# A nanobody against the chaperone CesT

The target is CesT from Bordetella genomosp. 1, a chaperone of the type III secretion system. The site considered here is mostly helical, with a short stretch of strand and a loop, and it mixes hydrophobic side chains with acidic ones.

Target sequence: MGHEAPPVREAVSDRPAWSCVMSLPVPTAFSRMIDQIAAALGQPALPLSDDGICTLVVEDGLVLNLAAEPTGSLLVVFAQLGRIPAAGRLALYGRLLQANGAGAGPCVLGVNRAEDTALISARLPLEGLTMDVFEPWFTRVIEQALAWRTVVAAADAPVARAPAADADAVWLRA

The binder is a nanobody (VHH) of 114 residues, with the binding loops CDR1, CDR2 and CDR3.

Starting sequence: QVQLVESGGGLVQVGGSLRLSCVVSGSAFSIYTAGWYRQAPGKRREMVADINSGGTTTYAGSVKGRFTISRDNAKKTSYLQMNNVKPEDTGVYYCRLKFLLDYWGQGTQVTVSS

Backbone model:
Amino acid sequence: MGHEAPPVREAVSDRPAWSCVMSLPVPTAFSRMIDQIAAALGQPALPLSDDGICTLVVEDGLVLNLAAEPTGSLLVVFAQLGRIPAAGRLALYGRLLQANGAGAGPCVLGVNRAEDTALISARLPLEGLTMDVFEPWFTRVIEQALAWRTVVAAADAPVARAPAADADAVWLRA
Amino acid sequence: QVQLVESGGGLVQVGGSLRLSCVVSGSAFSIYTAGWYRQAPGKRREMVADINSGGTTTYAGSVKGRFTISRDNAKKTSYLQMNNVKPEDTGVYYCRLKFLLDYWGQGTQVTVSS
Repeated sequence: MGHEAPPVREAVSDRPAWSCVMSLPVPTAFSRMIDQIAAALGQPALPLSDDGICTLVVEDGLVLNLAAEPTGSLLVVFAQLGRIPAAGRLALYGRLLQANGAGAGPCVLGVNRAEDTALISARLPLEGLTMDVFEPWFTRVIEQALAWRTVVAAADAPVARAPAADADAVWLRA
Repeated sequence: QVQLVESGGGLVQVGGSLRLSCVVSGSAFSIYTAGWYRQAPGKRREMVADINSGGTTTYAGSVKGRFTISRDNAKKTSYLQMNNVKPEDTGVYYCRLKFLLDYWGQGTQVTVSS
């Protein structure tokens, strides 16, 4: 019986600097949540990296990383959105800052300067977390990550009109 | 507030075909297992077909080879193609989504007439 690769599967991920060097046990609430996700995906378990990161690949190749913050109080989900091109960088930075300033939804947009990549992350208190709170939040993070990946990809293409990619404009889901 | 709306039900002759659709709003769709269940009068709701996030399908034995489940993640829609329908396929068909929570549609009636 092999380890079959499910549609949502473990993938190698780039780690943000804040997640490195941790060898502490993960919080029980985090490991329990990961076990529930594994069961929902039909897996006996989802592996954690040495740093306590669970990596999922969802549809269209979006790689999501789940971790507990070092203090253990917050769940963090984060993903790379793609490279930031030199030619369109200023305009893309402006869009990222504008989206953060609008304050819509759970996500924060950022950059990894060492790799010149755009990033998205979201945090949720881990204590007392229920699936009624987690699942709607998680699905919003996925949707925003997919939308912003499209925006970043369009900025990396040869000069292209921006208006069709503005589907990432502020949207809220109940 | 995840909402699931079934459509495509109705009257179909024995041996005919019908396609059911379930449109999802209020949530991402790609992580969910989408399913179709049915309930005949006086019977328990039974699984008809499932398709997981990766496209793997499972069918009840009574419909295998006649029904096909599919999904279109861009349209947030699952489909049940019902071919060569039989009288025992009559019932209310419900769309289901499952990840950590369960969501159900309100159902659409399928009636197979001779």

Every structure and binding effect described here is computed, not measured. Residues are numbered sequentially along each chain, not by an antibody convention. Each step makes one mutation in the parent sequence, meaning the best design up to that point.

## CDR3 against the helices, and the edge of CDR1

The first step is F99L. In the starting model, Phe99 of the binder's CDR3 rests against target residues Ile37, Ala40, Leu41, Glu135 and Phe138. With this mutation, binding is expected to fall sharply relative to the parent sequence. Leu99 only grazes the target's Glu135, Thr139 and Ile142, and the binder shifts, losing several CDR1 contacts. Leucine is hydrophobic too, so what is missing is probably the size and flat shape of the ring. Phe99 stays.

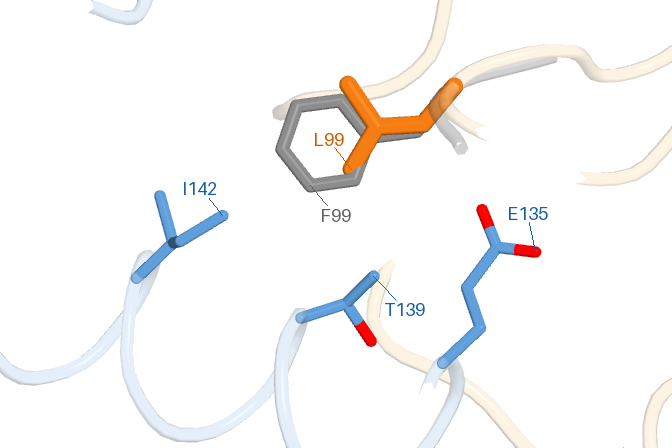
F99L near target Glu135, Thr139 and Ile142, with the old binder laid onto the new pose, the old side chain in gray, the new one in orange and target residues in blue. Only one of the repeated predictions is pictured each time, with dashes for its possible hydrogen bonds; the description keeps to bonds found in a majority of the models.

Next door, L100I replaces a leucine that touches the target's Gln36, Ile37, Ala40, Met131 and Phe134 while its backbone hydrogen-bonds to Glu135. The L100I form of the binder is predicted to grip the target less tightly. Ile100 keeps the backbone bond and the contacts with Met131 and Phe134, but no longer reaches the helix bearing Gln36, Ile37 and Ala40. Isoleucine branches closer to the backbone, which likely leaves too little bulk at its tip to span both helices. The mutation is dropped.

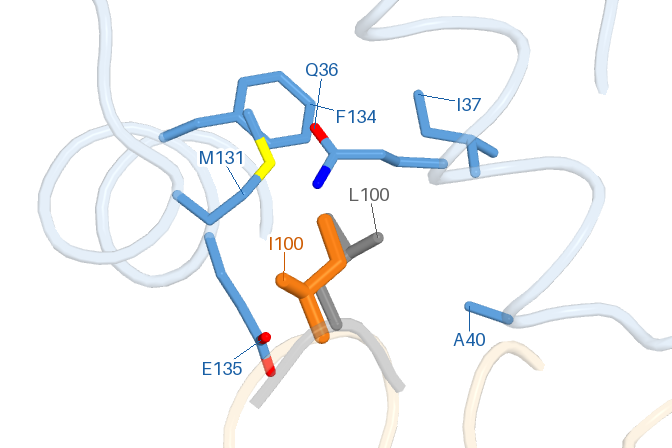
L100I among target Gln36, Ile37, Ala40, Met131, Phe134 and Glu135.

In CDR1, binder Ser27 forms a hydrogen bond with target Thr139. What is modeled in this step is S27N, and it appears to leave binding essentially unaffected. Asn27 gives up that bond and lies against target Glu143, while binder Leu100 loses touch with target Ile37. The serine's bond may be worth little, as is common for polar groups that water can also satisfy. The parent sequence is unchanged.

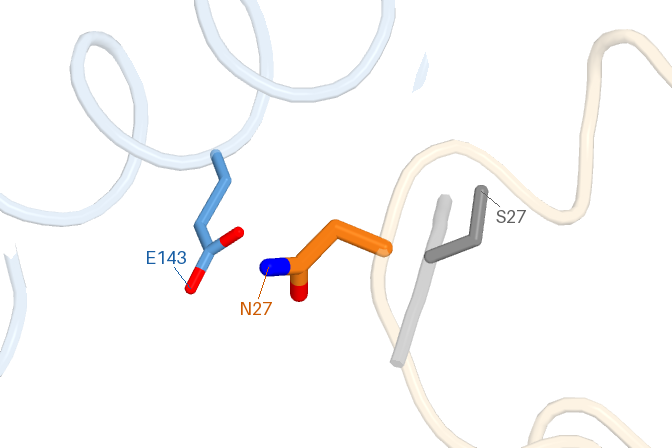
S27N beside target Glu143, with the old binder laid onto the new pose.

L100F puts an aromatic ring in place of the binder leucine that bridges the target's Ile37 and Met131 helices. Predicted binding after L100F is better than that of the parent sequence. Phe100 touches the same target residues as leucine and keeps the backbone bond to Glu135, although binder Ser27 loses its bond to target Thr139 and binder Leu101 leaves target Met131. Since no new partner appears, the likely explanation is that the broader ring fills the same space more completely. L100F enters the parent sequence.

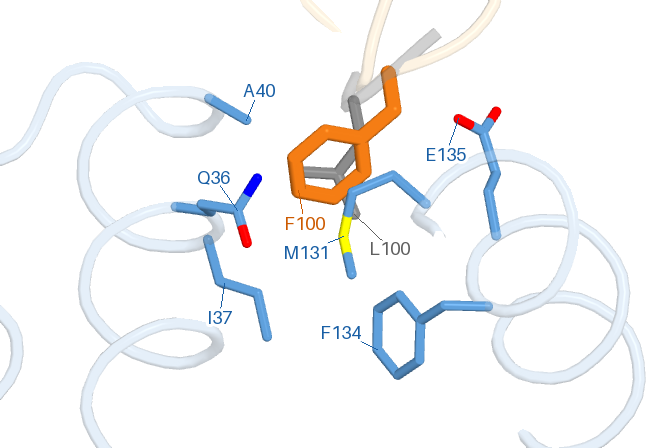
L100F with target Gln36, Ile37, Ala40, Met131, Phe134 and Glu135.

## Hydrogen bonds and packing across the loops

F29H alters a CDR1 phenylalanine whose backbone hydrogen-bonds to target Glu59. With F29H in place, the modeled binder underperforms the parent sequence by a wide margin. It cannot be placed reliably on the target, so there are no new contacts to explain the result. Histidine offers the same backbone, which suggests that the hydrophobic ring matters in another way, perhaps by holding CDR1 in shape. Phe29 is kept.

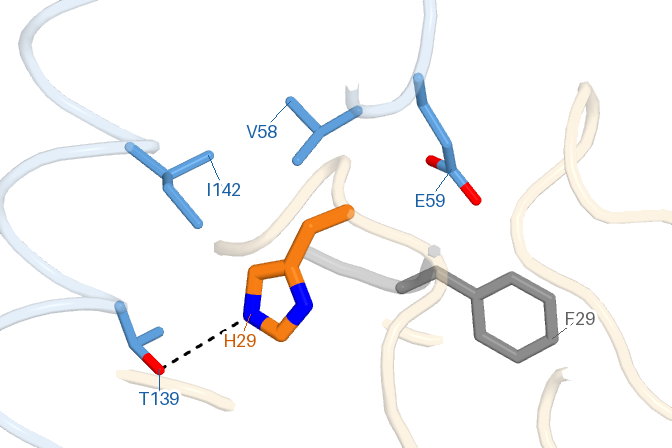
F29H near target Val58, Glu59, Thr139 and Ile142.

F99M returns to the binder ring that lies against the target's Ile37, Ala40, Leu41, Glu135 and Phe138. For this variant, binding is expected to decrease greatly relative to the parent sequence. Again no dependable bound arrangement emerges. Flexible methionine, like leucine, seems unable to stand in for a rigid aromatic face, and it is not adopted.

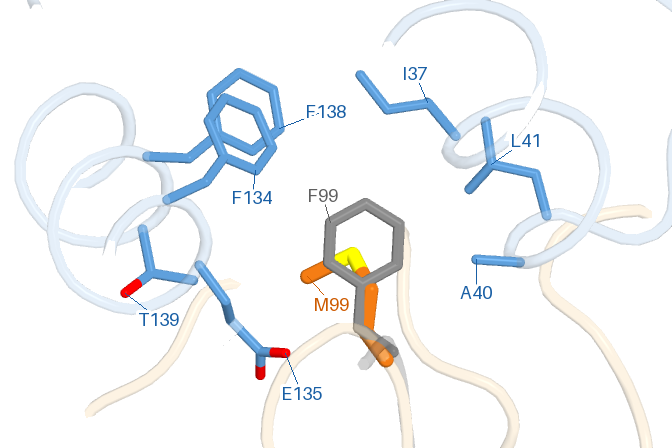
F99M laid onto the earlier design's pose, among target residues including Ile37, Ala40, Leu41 and Phe138.

In CDR2, S53L removes a serine that hydrogen-bonds to the backbone of target Leu41. The S53L form is computed to hold the target less tightly. Leu53 makes only glancing contact with Leu41. Its side chain cannot form a hydrogen bond, and it apparently gains too little packing to pay for the one lost. Ser53 remains.

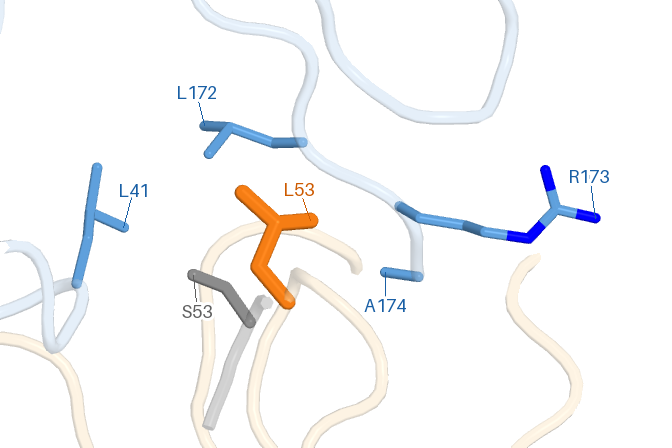
S53L near target Leu41, Leu172, Arg173 and Ala174.

Binder Leu101 lies against the target's Asp132 and Glu135, and its backbone bonds to the latter. The mutation modeled here is L101E, and it appears to impair binding. Glu101 keeps the backbone bond and the packing against Glu135 but leaves Asp132, while binder Tyr103 gains a hydrogen bond to Glu135. A negative charge beside these acidic residues is probably repelled, and some hydrophobic surface is lost as well. The parent sequence keeps Leu101.

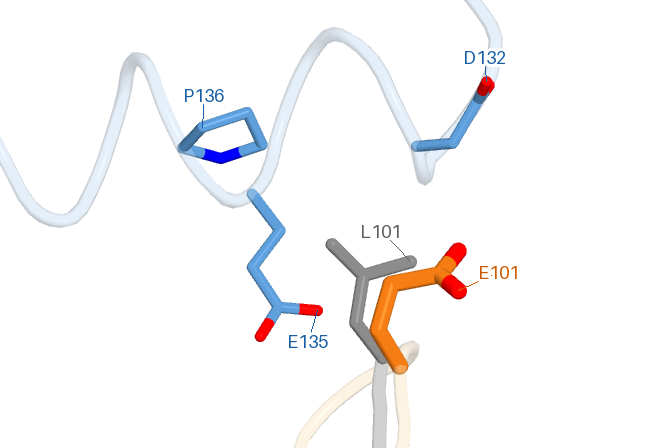
L101E beside target Asp132, Glu135 and Pro136.

## CDR1 between helix and strand

A28V enlarges a binder alanine that, in the current parent sequence, touches target Ile142. Computed binding after A28V is better than that of the parent. Val28 keeps Ile142 and also reaches Thr139 and Glu143 on the same target helix. Elsewhere, binder Leu101 meets target Pro136 and binder Tyr103 bonds to target Glu135, while the binder's Ser27, Ser30 and Tyr32 give up some contacts. The added methyl groups plausibly cover helix surface that alanine leaves open, though the wider adjustments may contribute. A28V is carried forward with L100F.

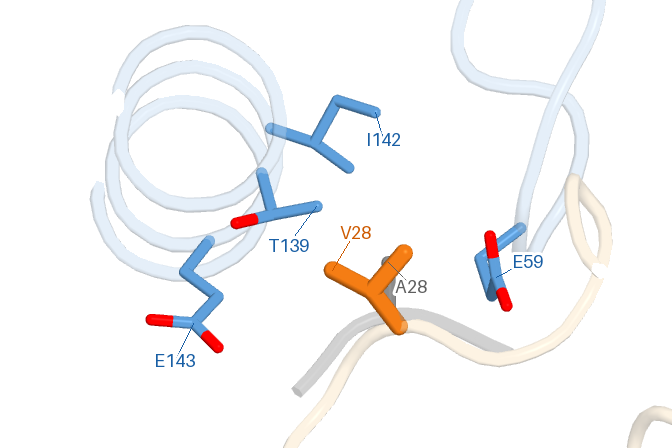
A28V with target Glu59, Thr139, Ile142 and Glu143.

S30R replaces a binder serine that hydrogen-bonds to target Glu59 through both backbone and side chain. With S30R in place, the binder is predicted to fall far short of the parent sequence. Arg30 does form a salt bridge with Glu59, but the binder shifts. Despite some new contacts, its Phe29 loses the bond to target Glu59, its Ser53 the bond to target Leu41, and its Val28 the contact with target Ile142. The long side chain probably keeps the loop from sitting close to the strand, a cost that charge pairing does not cover. Ser30 stays.

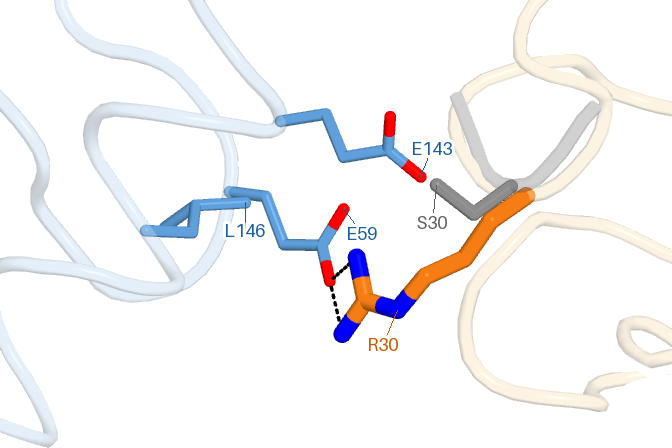
S30R near target Glu59, Glu143 and Leu146, with the old binder laid onto the new pose.

## CDR3 around target Glu135

Y103R exchanges the binder tyrosine that hydrogen-bonds to target Glu135. Binding of this variant is expected to stay about level with the parent sequence. Arg103 makes a salt bridge to the same glutamate, and binder Leu101 loses contact with target Pro136. One polar interaction seems to replace another of similar worth, perhaps because charged groups pay a high price for shedding water. Tyr103 is retained.

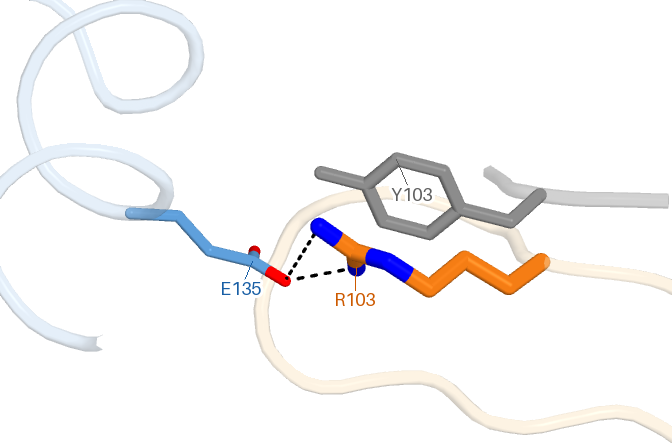
Y103R beside target Glu135.

F100I removes the binder ring that spans the target's Gln36, Ile37, Ala40, Met131 and Phe134. The F100I form is predicted to grip the target far less tightly. As before, Ile100 keeps only Met131, Phe134 and the backbone bond to target Glu135, and contacts regained by binder Ser30 and Tyr32 do not compensate. Isoleucine now misses the same helix in two backgrounds, which supports the inference that this position must bridge both helices. Phe100 remains.

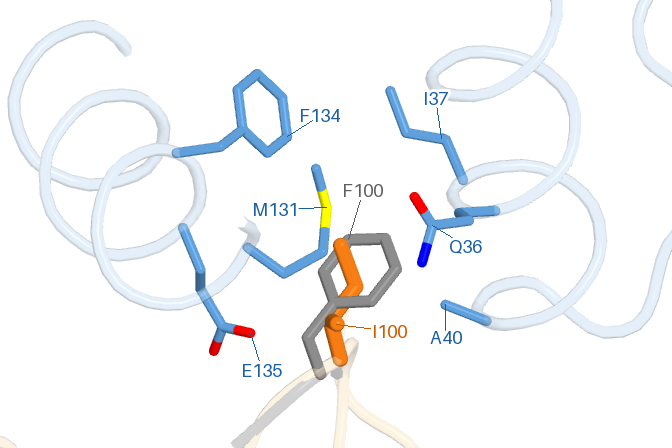
F100I among target Gln36, Ile37, Ala40, Met131, Phe134 and Glu135.

## Along the target helix from Glu143 to Phe138

Binder Ser27 now rests against target Glu143. This step models S27K, which appears to make little difference to binding. Lys27 merely brushes the target's Glu59, Glu143 and Leu146, forming no salt bridge despite the nearby acids. Taken with S27N, this suggests a peripheral position where the choice of polar side chain matters little. The serine is kept.

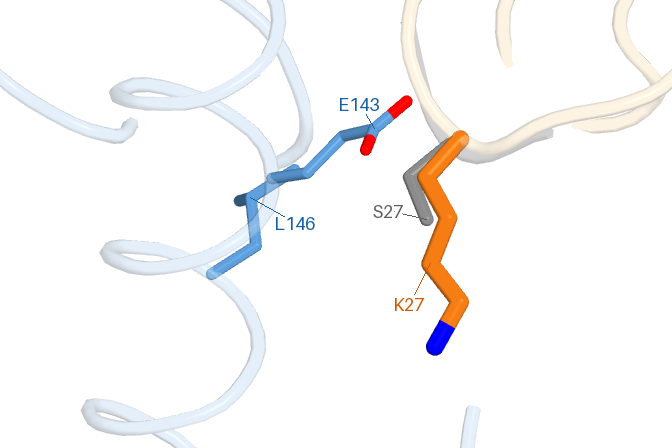
S27K near target Glu143 and Leu146.

I31Y changes the CDR1 isoleucine that sits against target Phe138. Predicted binding after I31Y is much worse than that of the parent sequence. The variant has no trustworthy placement on the target, so its contacts are unknown. Tyrosine may be too long for the space, or its hydroxyl may lack a partner in nonpolar surroundings. Ile31 stays.

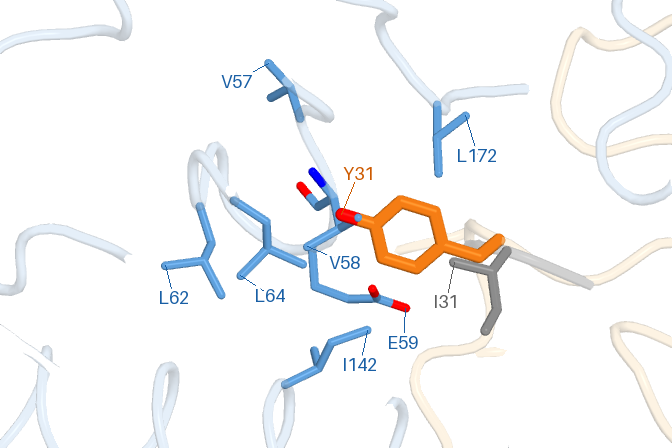
I31Y laid onto the earlier design's pose, near target residues including Val57, Val58, Leu62, Leu64 and Ile142.

F99W enlarges the binder ring that meets the target's Ile37, Ala40, Leu41, Glu135 and Phe138. With F99W in place, the modeled binder appears to underperform the parent sequence. Trp99 keeps all those partners and adds target Phe134, but binder Phe100 loses its own contact with that residue. The neighboring rings seem to compete for room. Tryptophan preserves packing that leucine and methionine do not, yet phenylalanine appears to be the better size and is retained.

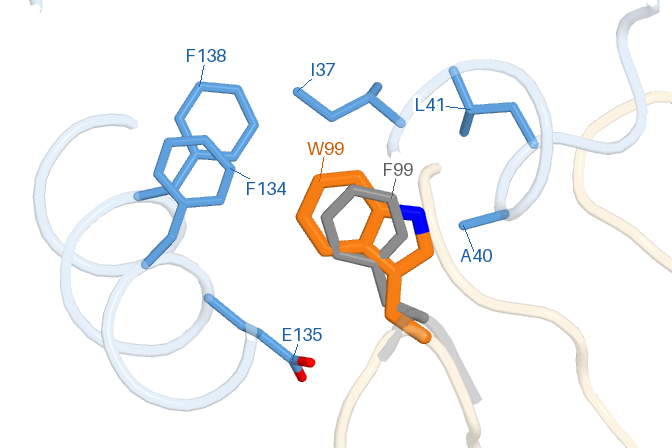
F99W with target Ile37, Ala40, Leu41, Phe134, Glu135 and Phe138.

## The target strand at Glu59

S30H puts a polar ring in place of the binder serine whose backbone and hydroxyl bond to target Glu59. Binding is expected to drop steeply relative to the parent sequence. The binder adopts a different pose, with His30 against target Glu143 and no longer bonded to Glu59. The ability to form hydrogen bonds is apparently not enough when the side chain is bulky. The mutation is discarded.

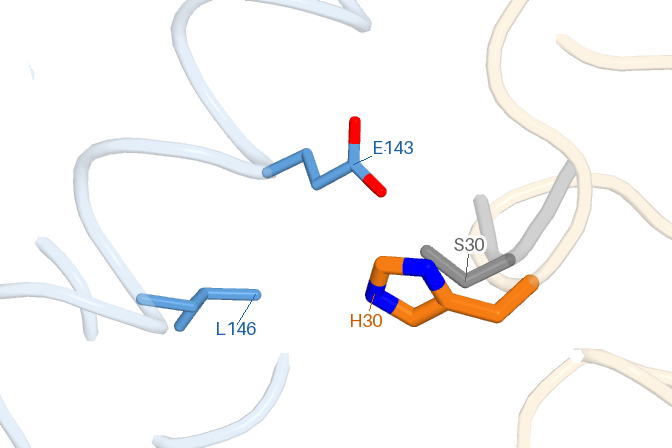
S30H near target Glu143 and Leu146, with the old binder laid onto the new pose.

S30L replaces the same serine, the partner of target Glu59, with a nonpolar residue. The S30L form is computed to hold the target much less tightly, and no reliable complex is obtained. Charged, polar and hydrophobic replacements all fare poorly here, and all are larger than serine. Small size, the hydroxyl or both are probably needed, but these variants cannot separate the two. Ser30 is kept.

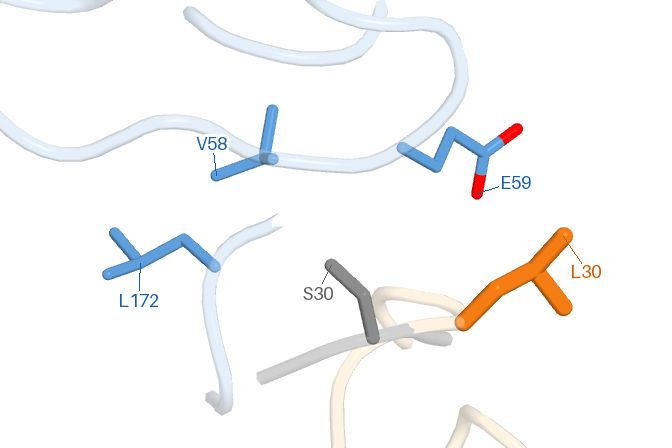
S30L near target Val58, Glu59 and Leu172.

## The interface as a whole

The best design carries A28V and L100F. It is predicted to bind far better than the starting nanobody, and its interface is modeled with confidence.

Final sequence: QVQLVESGGGLVQVGGSLRLSCVVSGSVFSIYTAGWYRQAPGKRREMVADINSGGTTTYAGSVKGRFTISRDNAKKTSYLQMNNVKPEDTGVYYCRLKFFLDYWGQGTQVTVSS

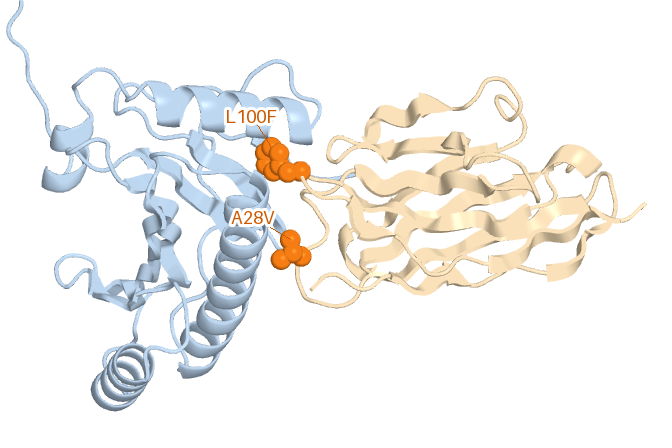
The whole final complex, with the target in pale blue, the binder in pale orange and the side chains changed by A28V and L100F as orange spheres.

The predictions favor a pair of phenylalanines in CDR3. Binder Phe99 covers the target patch around Leu41 and Phe138, and binder Phe100 bridges the target helices bearing Ile37 and Phe134. Target Glu135 takes backbone hydrogen bonds from binder positions 100 and 101, along with a polar contact from either tyrosine or arginine at 103. In CDR1, the predictions favor compact hydrophobic side chains at Val28 and Ile31, with Phe29 and a small, hydrogen-bonding Ser30 holding the loop against target Glu59. In CDR2, they favor Ser53 as the partner for the backbone of target Leu41. Binder position 27 tolerates the polar residues tried.

The predictions disfavor aliphatic or oversized side chains at binder position 99, isoleucine at 100, an acid at 101, histidine at 29, leucine at 53 and added bulk at 30 or 31. Although the site is acidic, none of the positive charges tried improves predicted binding. The modeled gains come from modestly larger hydrophobic side chains at positions that already touch the target.